Tuning an antibody Fv against ClpS

The target was the bacterial ATP-dependent Clp protease adaptor ClpS: MASADVETIAPPKTREKKSQKDKSTPKLIPRYNVVLLDDDDHTYDYVIEMLRKLFGHSRETAFQMACEVDATGRVIVYTATKERAEFKRDQIHAYGADWRIPHCQGSMSAIIEPAEPEGL

The starting binder was this antibody Fv: VH: QITLKESGPTLVKPTQTLTLTCTFSGFSLDPDFDLLSWIRQPPGKALEWLALIISPYFSFNNPSLKSRLTVTKDTSKNQVVLTMTNMDPVDTATYYCARVNPLDSFDYWGQGTLVTVSS VL: DIQMTQSPSSLSTSVGDRVTITCRASQGIDNYLAWYQQKPGKAPKLLIYEASTLQSGVASRFSGSGSGTDFTFTISSLQPEDVATYFCQQTDSYLSTFGQGTKLEIK

Folding the sequences together gives this model.
């Protein structure tokens, strides 16, 4: 992460969906995480703007995610069905370069990975 | 105030190329990352998504039309241009451009333009 | 492709009545579904996204519920200005697809 003067923050929640409806919903849909990967060519402002625009995250949540990717090299930014996760990953790859960094060549990188099943 | 307006020909002959322009204004483009989409609606039928434009560099196109669709964005003119080759009467529809929210729903629409494909 | 099947195809009811329209997806789409209103000769208007979240500026008589494959759109008390066609959109995949619509009329 470029210009990475950040405070340590808590990792993103991986909390299972808690609801009274768990017993009335008998099927499970496999879940996938969209994982943003760190690099040195994108600023905090770029990451915050992208996460807000593509995922609708609050500024506070997007900042926490920027801090985590800067501190650890990766952050889970979204969890969804496989199709939706792939779509959002591809949106990250299509977002473009950080205009604040003259040598930035393109978008940040993201991957998808299976989410851990509920109840682990 | 957010506005979008489609412009282009309303009558096209089979095999010709359609070019439609979406001109947009009234929303903060910082720096040009508002998401726009093209959608069409044949008379009396369901809407069909055509393309999603995320940046000047890349668009997602409906795979059933992928070889026929080209979408470009001209940020200096606040325009997105749809080009569709080899038009056929089944392509007769009202064509819309729309702004896309982060949840991939269409929150602002142009008024639409009816394109009729006939000889 | 994810097919969206909507019912009923048309509905005629009275001002003040509760209206219910359903939408079924051919595969699980979690809550990635939107509802639109379209009046004749006009562009669609977004009412609800993520199955149940009301778009800003939309009247509170409109609501949505459901997840997975079965979704419900409700108008709690029909008003004269609600005459329109209503349809759903799945937003799970990049190849977004729409229901065929429900034409709503007032008796």
């Amino acid at each position: 992460m470029a210009s990475a003067d950040v405070e340590t923050i808590a990792p993103p929640k991986t909390r299972e969906k808690k609801s009274q409806k768990d017993k009335s919903t008998p099927k499970l849909i496999p879940r996938y995480n969209v994982v943003l990967l760190d690099d040195d060519d994108h600023t905090y402002d770029y990451v915050i703007e992208m996460l807000r625009k593509l995922f609708g995250h609050s500024r506070e949540t997007a900042f926490q995610m920027a801090c985590e990717v800067d501190a650890t090299g990766r952050v889970i930014v979204y969890t969804a069905t496989k199709e939706r996760a792939e779509f959002k990953r591809d949106q990250i790859h299509a977002y473009g370069a950080d205009w604040r960094i003259p040598h930035c060549q393109g978008s940040m990188s993201a991957i998808i990975e299976p989410a851990e099943p509920e109840g682990l | 105030q957010i506005t979008l307006k489609e412009s282009g020909p309303t009558l096209v002959k089979p095999t010709q190329t359609l070019t439609l322009t979406c001109t947009f204004s009234g929303f903060s483009l910082d720096p040009d990352f508002d998401l726009l989409s093209w959608i069409r609606q044949p008379p009396g039928k369901a809407l069909e998504w055509l393309a999603l434009i995320i940046s000047p560099y890349f668009s997602f196109n409906n795979p059933s039309l992928k070889s026929r669709l080209t979408v470009t964005k001209d940020t200096s003119k606040n325009q997105v241009v749809l080009t569709m080759t080899n038009m056929d009467p089944v392509d007769t529809a009202t064509y819309y451009c729309a702004r896309v929210n982060p949840l991939d729903s269409f929150d602002y629409w142009g008024q639409g333009t009816l394109v009729t494909v006939s000889s | 492709d994810i097919q969206m099947t909507q019912s009923p195809s048309s509905l005629s009811t009275s001002v003040g009545d509760r209206v219910t329209i359903t939408c079924r997806a051919s595969q699980g789409i979690d809550n990635y579904l939107a509802w639109y209103q379209q009046k004749p000769g006009k562009a669609p208007k977004l009412l609800i996204y993520e199955a149940s979240t009301l778009q800003s500026g939309v009247a509170s008589r409109f609501s949505g519920s459901g997840s997975g494959t079965d979704f419900t759109f409700t108008i709690s008390s029909l008003q004269p200005e609600d005459v329109a066609t209503y349809f759903c959109q799945q937003t799970d995949s990049y190849l977004s697809t729409f229901g065929q619509g429900t034409k709503l009329e007032i008796k």

Numbering runs sequentially along each chain, and binder residues are marked VH or VL. All structures and binding outcomes here were predicted by computation, and none was measured.

The site centred on two ClpS helices. One carried Glu49, Lys53 and Leu54, which faced CDR-H1. The other offered Arg84 and Lys88 for salt bridges with VH Asp104, and Phe87, Gln91, Ala94 and Tyr95 for packing. VL reached the start of that helix and the nearby ClpS loop residues Arg31 and Thr81. Each mutant was made from and compared with the incumbent, the best design up to that point.

1. VL D30Q, in CDR-L1, weakened the modelled interaction and was dropped. The aspartate had formed a salt bridge with ClpS Arg31. Glutamine hydrogen-bonded to the same arginine and rested against ClpS Ile29 and Thr81, but these neutral contacts apparently could not replace the charge pair.

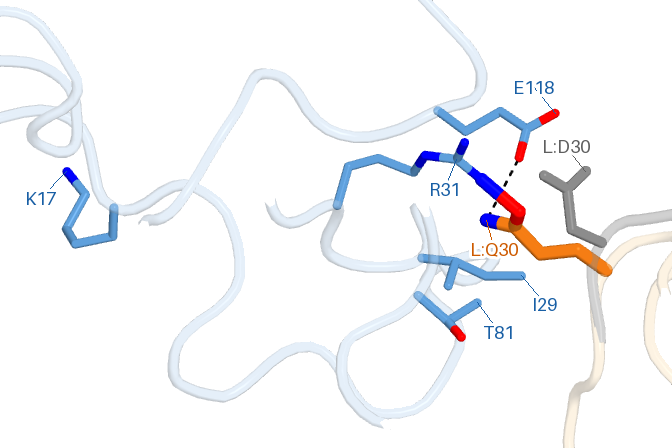
VL D30Q is shown with the old side chain in gray, the new one in orange, and ClpS residues including Ile29, Arg31 and Thr81 in blue. In every panel, a dashed line is a polar contact in that particular model; only those that persist from model to model count as bonds in the text.

2. With VL Y32W, also in CDR-L1, the modelled interaction got weaker, and the incumbent stayed. Tyrosine had lain against ClpS Ala80, Thr81 and Arg84. Tryptophan kept Arg84 but traded the others for ClpS Tyr78, so the larger ring may have fitted this surface less comfortably.

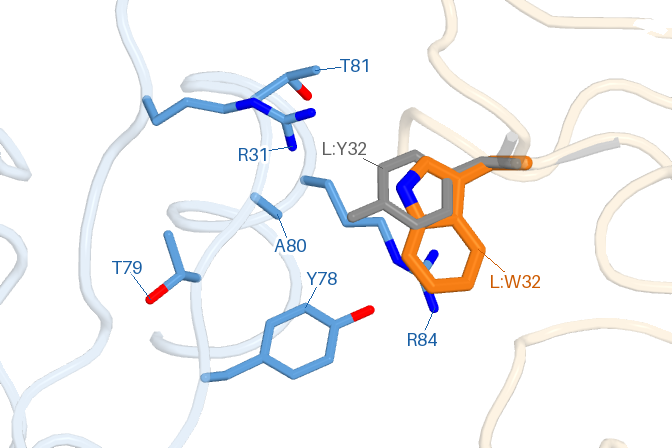
VL Y32W is shown beside ClpS Tyr78, Ala80, Thr81 and Arg84.

3. VL Y32G left the modelled interaction about the same and was not kept. Glycine made no lasting contact with the target, the pose shifted, and VH Asp104 came away from ClpS Phe87. The contacts do not explain why these losses were tolerated. Taken with the tryptophan mutant, the result suggested that extra bulk here cost more than a missing ring.

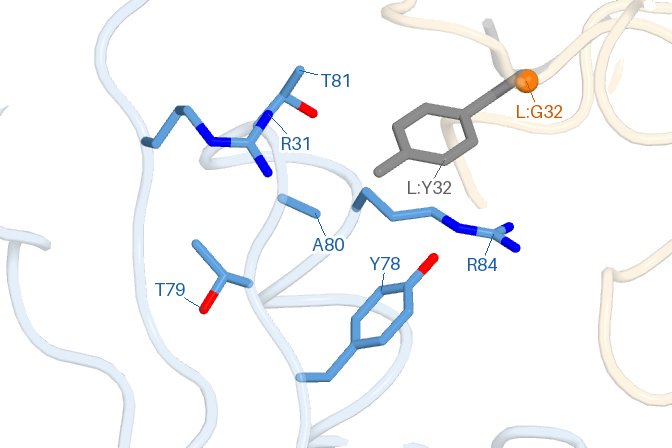
VL Y32G is shown beside ClpS Ala80, Thr81 and Arg84.

4. The CDR-L3 pair VL S93Y/Y94I gave a weaker modelled interaction and was discarded. VL Ser93 had grazed ClpS Glu83 and Phe87, whereas its replacement found no steady partner. Isoleucine at VL 94 still met Phe87. Nearby, VL Gln27 lost its hydrogen bond to ClpS Glu83, and VL Asp92 lost its backbone bond to ClpS Arg84. The loop may have been disturbed, though neither swap could be blamed alone.

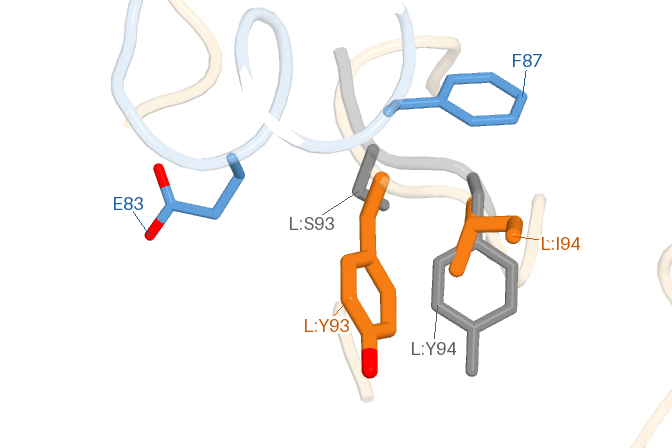
VL S93Y/Y94I is shown with ClpS Glu83 and Phe87.

5. VH F33D/S55L, spanning CDR-H1 and CDR-H2, made the modelled interaction weaker, so the incumbent stood. The phenylalanine had packed against ClpS Lys53 and Tyr95, and the serine had hydrogen-bonded to the backbone of ClpS Ala94. Neither replacement held a steady contact, and VH Ile54 also lost touch with Ala94. Either the lost packing or the lost hydroxyl could have mattered.

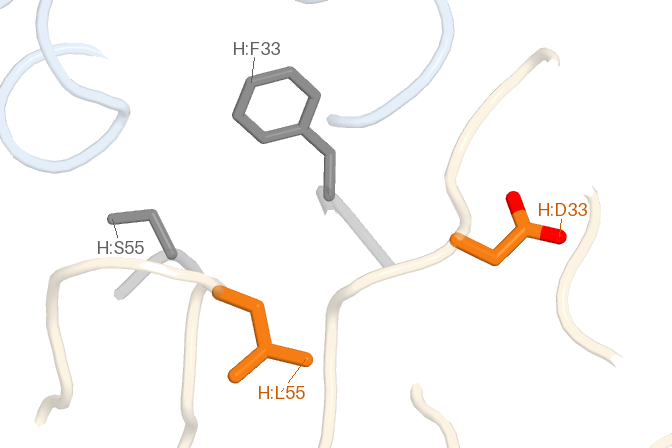
VH F33D/S55L is shown with the old binder laid onto the new pose and no ClpS residue close enough to draw.

6. VH F33H strengthened the modelled interaction, and this mutant became the incumbent. Histidine gave up the packing against ClpS Lys53, but stayed against ClpS Tyr95 and added a hydrogen bond to its backbone. Lys53, meanwhile, gained a hydrogen bond with VH Ser28. A ring able both to pack and to hydrogen-bond probably suited this partly polar patch better than phenylalanine did.

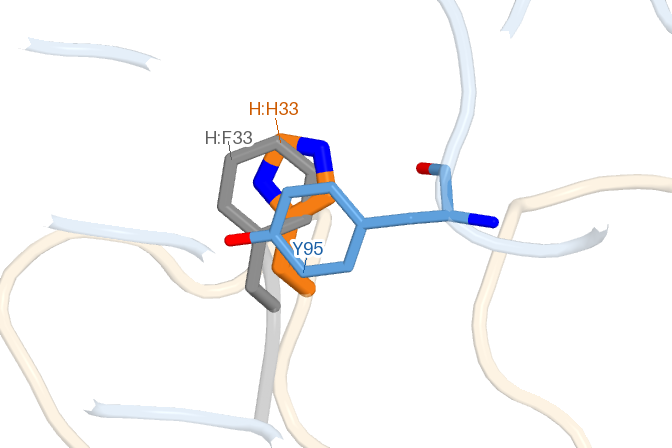
VH F33H is shown beside ClpS Tyr95, with the old binder laid onto the new pose.

7. Under VH H33G/VL Y94W the modelled interaction grew weaker, and both swaps were dropped. Glycine lost the histidine's hold on ClpS Tyr95 and only brushed ClpS Lys53. The pose moved, and the bond from VH Ser28 to Lys53 disappeared. Tryptophan sat against ClpS Phe87 as tyrosine had. The visible losses were in CDR-H1, but the bulkier VL residue may have contributed.

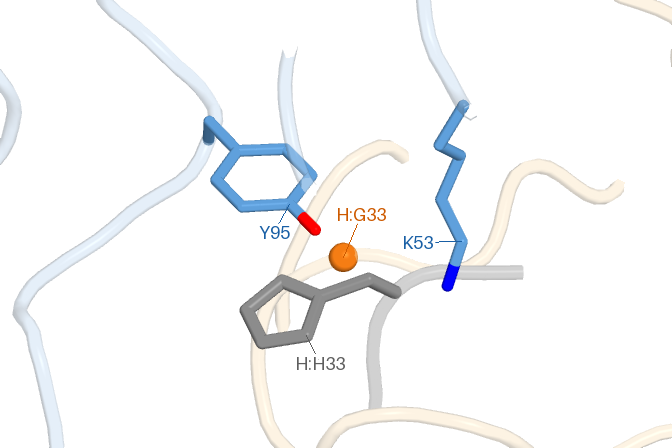
VH H33G is shown with ClpS Lys53 and Tyr95.

8. VH L103I, in CDR-H3, made no real difference to the modelled interaction, and leucine stayed. Both isomers merely skimmed ClpS Arg84, so moving the side chain's branch point probably changed little that the target could feel.

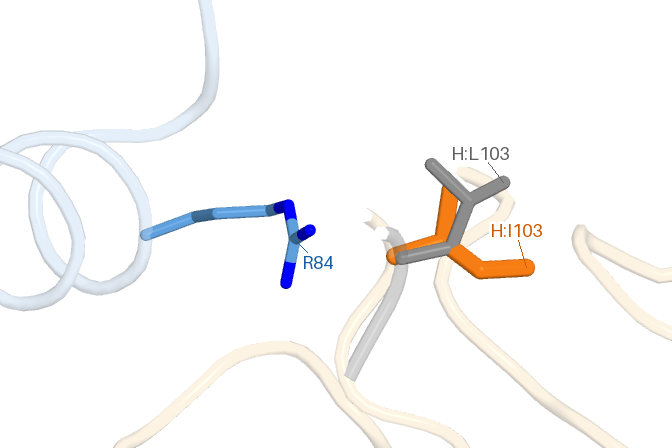
VH L103I is shown next to ClpS Arg84.

9. After VL T91V, in CDR-L3, the modelled interaction was much as before, and threonine was retained. This position hydrogen-bonded to ClpS Arg84 through its backbone, which the similarly shaped valine also did. Elsewhere, VH Pro102 gained packing against ClpS Lys53 and lost a backbone hydrogen bond to Arg84, changes that may have offset each other.

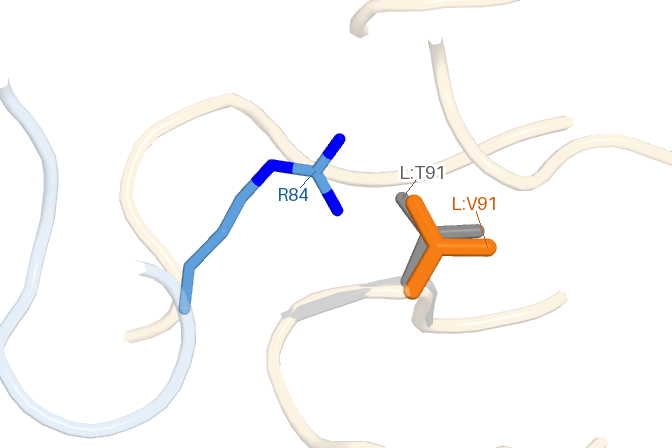
VL T91V is shown next to ClpS Arg84.

10. VH D34E/VL Y94S produced a stronger modelled interaction, and both swaps joined the incumbent. In CDR-H1, glutamate preserved the salt bridge that aspartate had been making with ClpS Lys53. In CDR-L3, serine still touched ClpS Phe87. With the partners unchanged, the contacts do not explain the gain. A longer reach to the lysine or less crowding at the phenylalanine was plausible, but neither swap was tested alone.

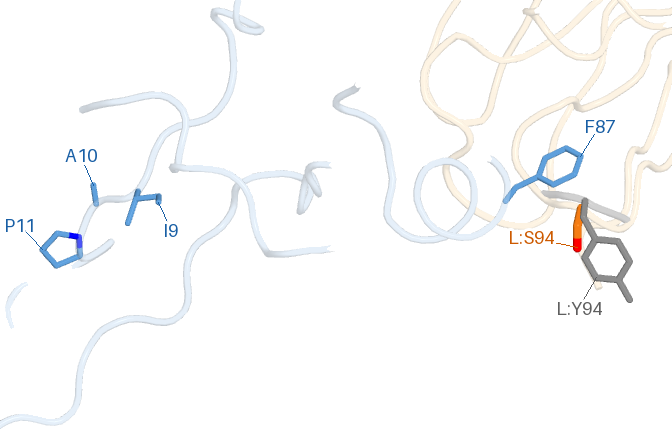
VL Y94S is shown with ClpS Phe87, Ile9, Ala10 and Pro11.

11. With VH F60S, in CDR-H2, the modelled interaction held level, and the swap was not adopted. The ring had covered ClpS Asp90, Gln91 and Ala94, while serine made no stable contact. Packing on this largely polar stretch of helix seemed to be worth little.

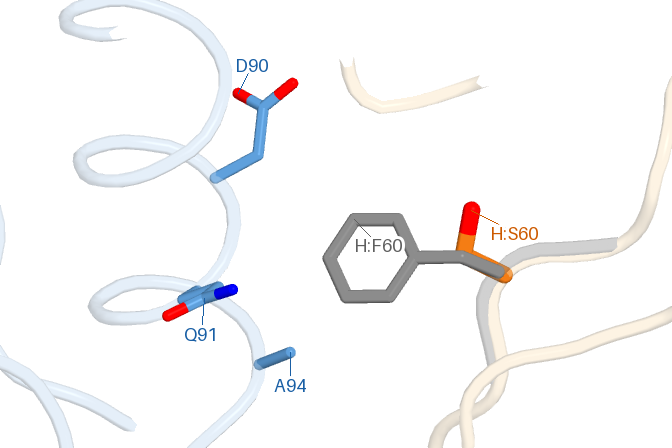
VH F60S is shown beside ClpS Asp90, Gln91 and Ala94.

12. VH L35F/VL S94L made the modelled interaction much weaker and was rejected. In CDR-H1, phenylalanine kept the leucine's contacts with ClpS Lys53 and Leu54 and added ClpS Tyr95. The new leucine at VL 94 still met ClpS Phe87. VH Pro102 gained contact with Lys53, and VH Phe60 lost ClpS Gln91. These modest changes hardly account for so large a drop, although both swaps added bulk and either might have strained the fit.

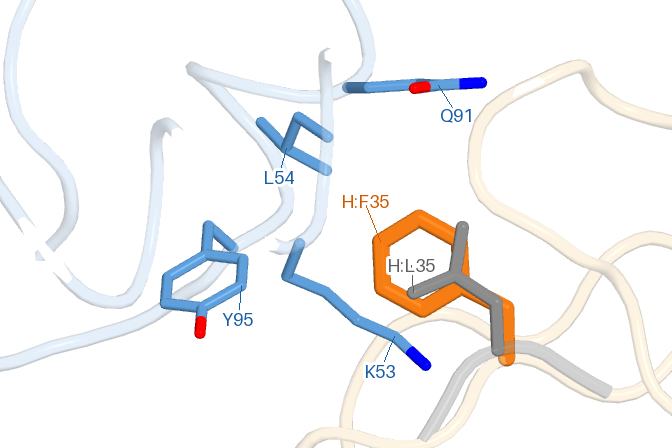
VH L35F is shown among ClpS Lys53, Leu54, Gln91 and Tyr95.

13. VH S55T left the modelled interaction essentially unchanged, so serine remained. Threonine, which also carries a hydroxyl, kept the hydrogen bond to the backbone of ClpS Ala94. It added packing against ClpS Tyr95 while VH Ile54 slipped off Ala94, perhaps an even trade.

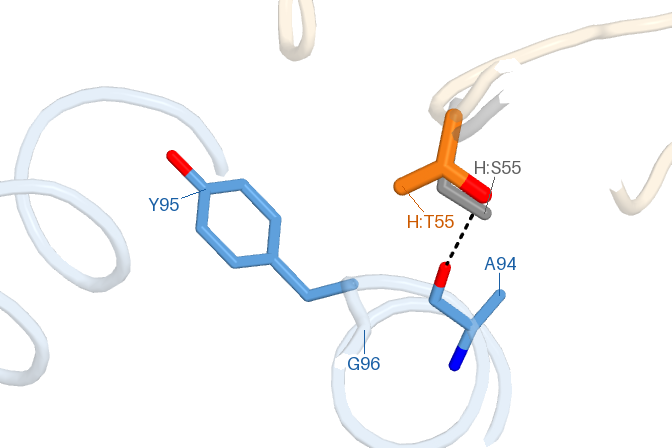
VH S55T is shown with ClpS Ala94, Tyr95 and Gly96.

14. The CDR-H2 swap VH F58H had little effect on the modelled interaction and was not carried forward. Either ring leaned on ClpS Ala94. Unlike at VH 33, histidine found no hydrogen bond here, which may be why it brought no benefit.

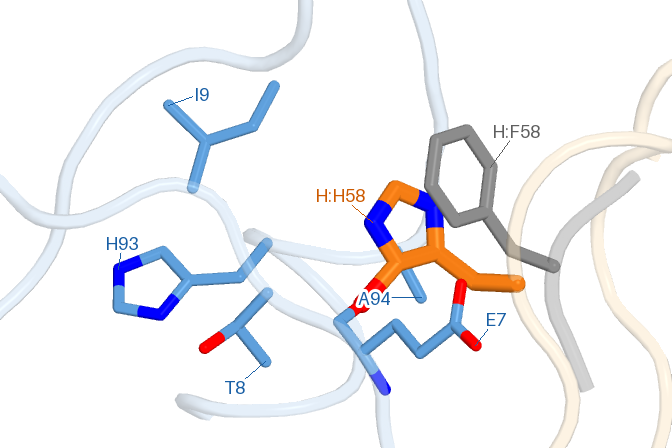
VH F58H is shown with ClpS residues including His93 and Ala94.

15. For VH H33L/I54V the modelled interaction came out weaker, and the incumbent held. Leucine still packed against ClpS Tyr95, but its side chain could not hydrogen-bond to that residue's backbone. In CDR-H2, the shorter valine kept ClpS Ala94 and Tyr95 but no longer reached Gln91. Either loss, or both, could have been responsible.

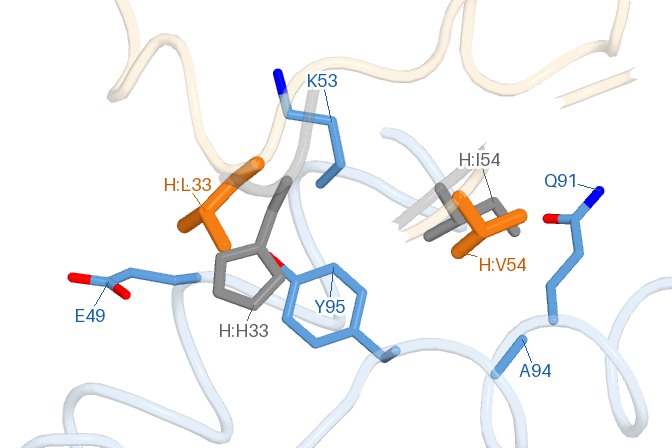
VH H33L/I54V is shown near ClpS Gln91, Ala94 and Tyr95, with the old binder laid onto the new pose.

16. VH D30I, in CDR-H1, kept the modelled interaction roughly where it was and was set aside. The aspartate had sat near the like charge of ClpS Glu49. Isoleucine removed that pairing but formed no steady contact, and VH Ile54 lost its packing against ClpS Ala94. The repulsion may have been mild, or its relief cancelled by the lost packing.

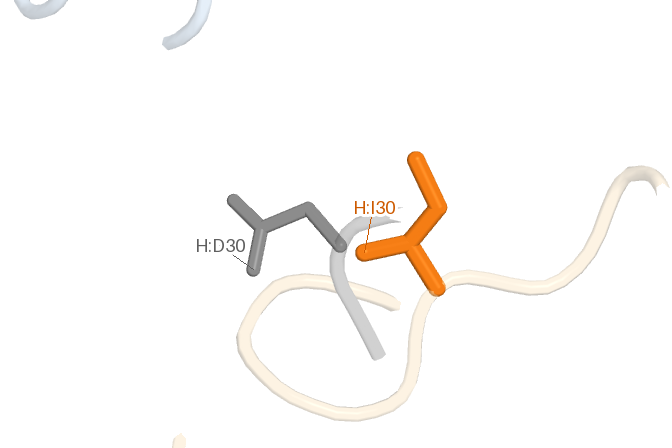
VH D30I is shown with the old binder laid onto the new pose and no ClpS residue near enough to draw.

The best design overall was mutant 10, which carried VH F33H/D34E and VL Y94S. Its modelled interaction was much stronger than that of the starting Fv, and its interface was predicted with confidence.

Its sequence was: VH: QITLKESGPTLVKPTQTLTLTCTFSGFSLDPDHELLSWIRQPPGKALEWLALIISPYFSFNNPSLKSRLTVTKDTSKNQVVLTMTNMDPVDTATYYCARVNPLDSFDYWGQGTLVTVSS VL: DIQMTQSPSSLSTSVGDRVTITCRASQGIDNYLAWYQQKPGKAPKLLIYEASTLQSGVASRFSGSGSGTDFTFTISSLQPEDVATYFCQQTDSSLSTFGQGTKLEIK

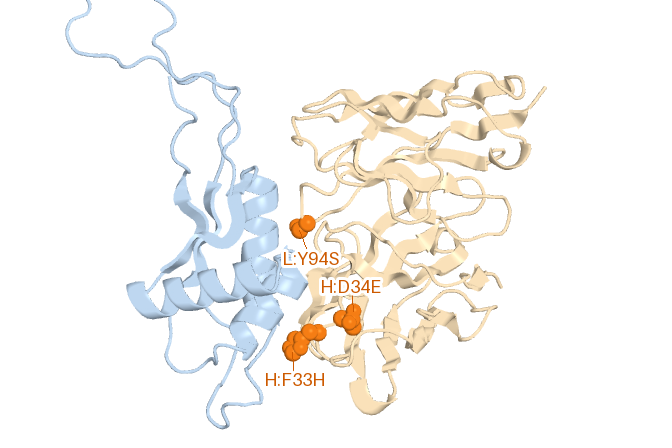
The final complex is shown with ClpS in pale blue, the binder in pale orange, and the side chains that differ from the start as orange spheres.

For a binder to this face of ClpS, the predictions favored acidic side chains opposite the target's basic ones: VH Asp104 at Arg84 and Lys88, VH Glu34 at Lys53, and VL Asp30 at Arg31. Only the last was tested with a neutral replacement, which weakened the modelled interaction. They also favored histidine at VH 33, where it could pack against ClpS Tyr95 and bond to its backbone. The best model kept a small hydroxyl residue at VH 55 for the backbone of ClpS Ala94, aliphatic side chains at VH 35, 52 and 54 against the helices, and backbone hydrogen bonds from VH Pro102, VL Thr91 and VL Asp92 to ClpS Arg84.

The predictions tolerated the swaps tried at VH 30, 58, 60 and 103 and at VL 91, but disfavored tryptophan at VL 32. On the less certain evidence of paired swaps, they leaned toward a small residue at VL 94, and away from extra bulk at VH 35 or VL 93, a shorter side chain at VH 54, and loss of the ring at VH 33 or the hydroxyl at VH 55.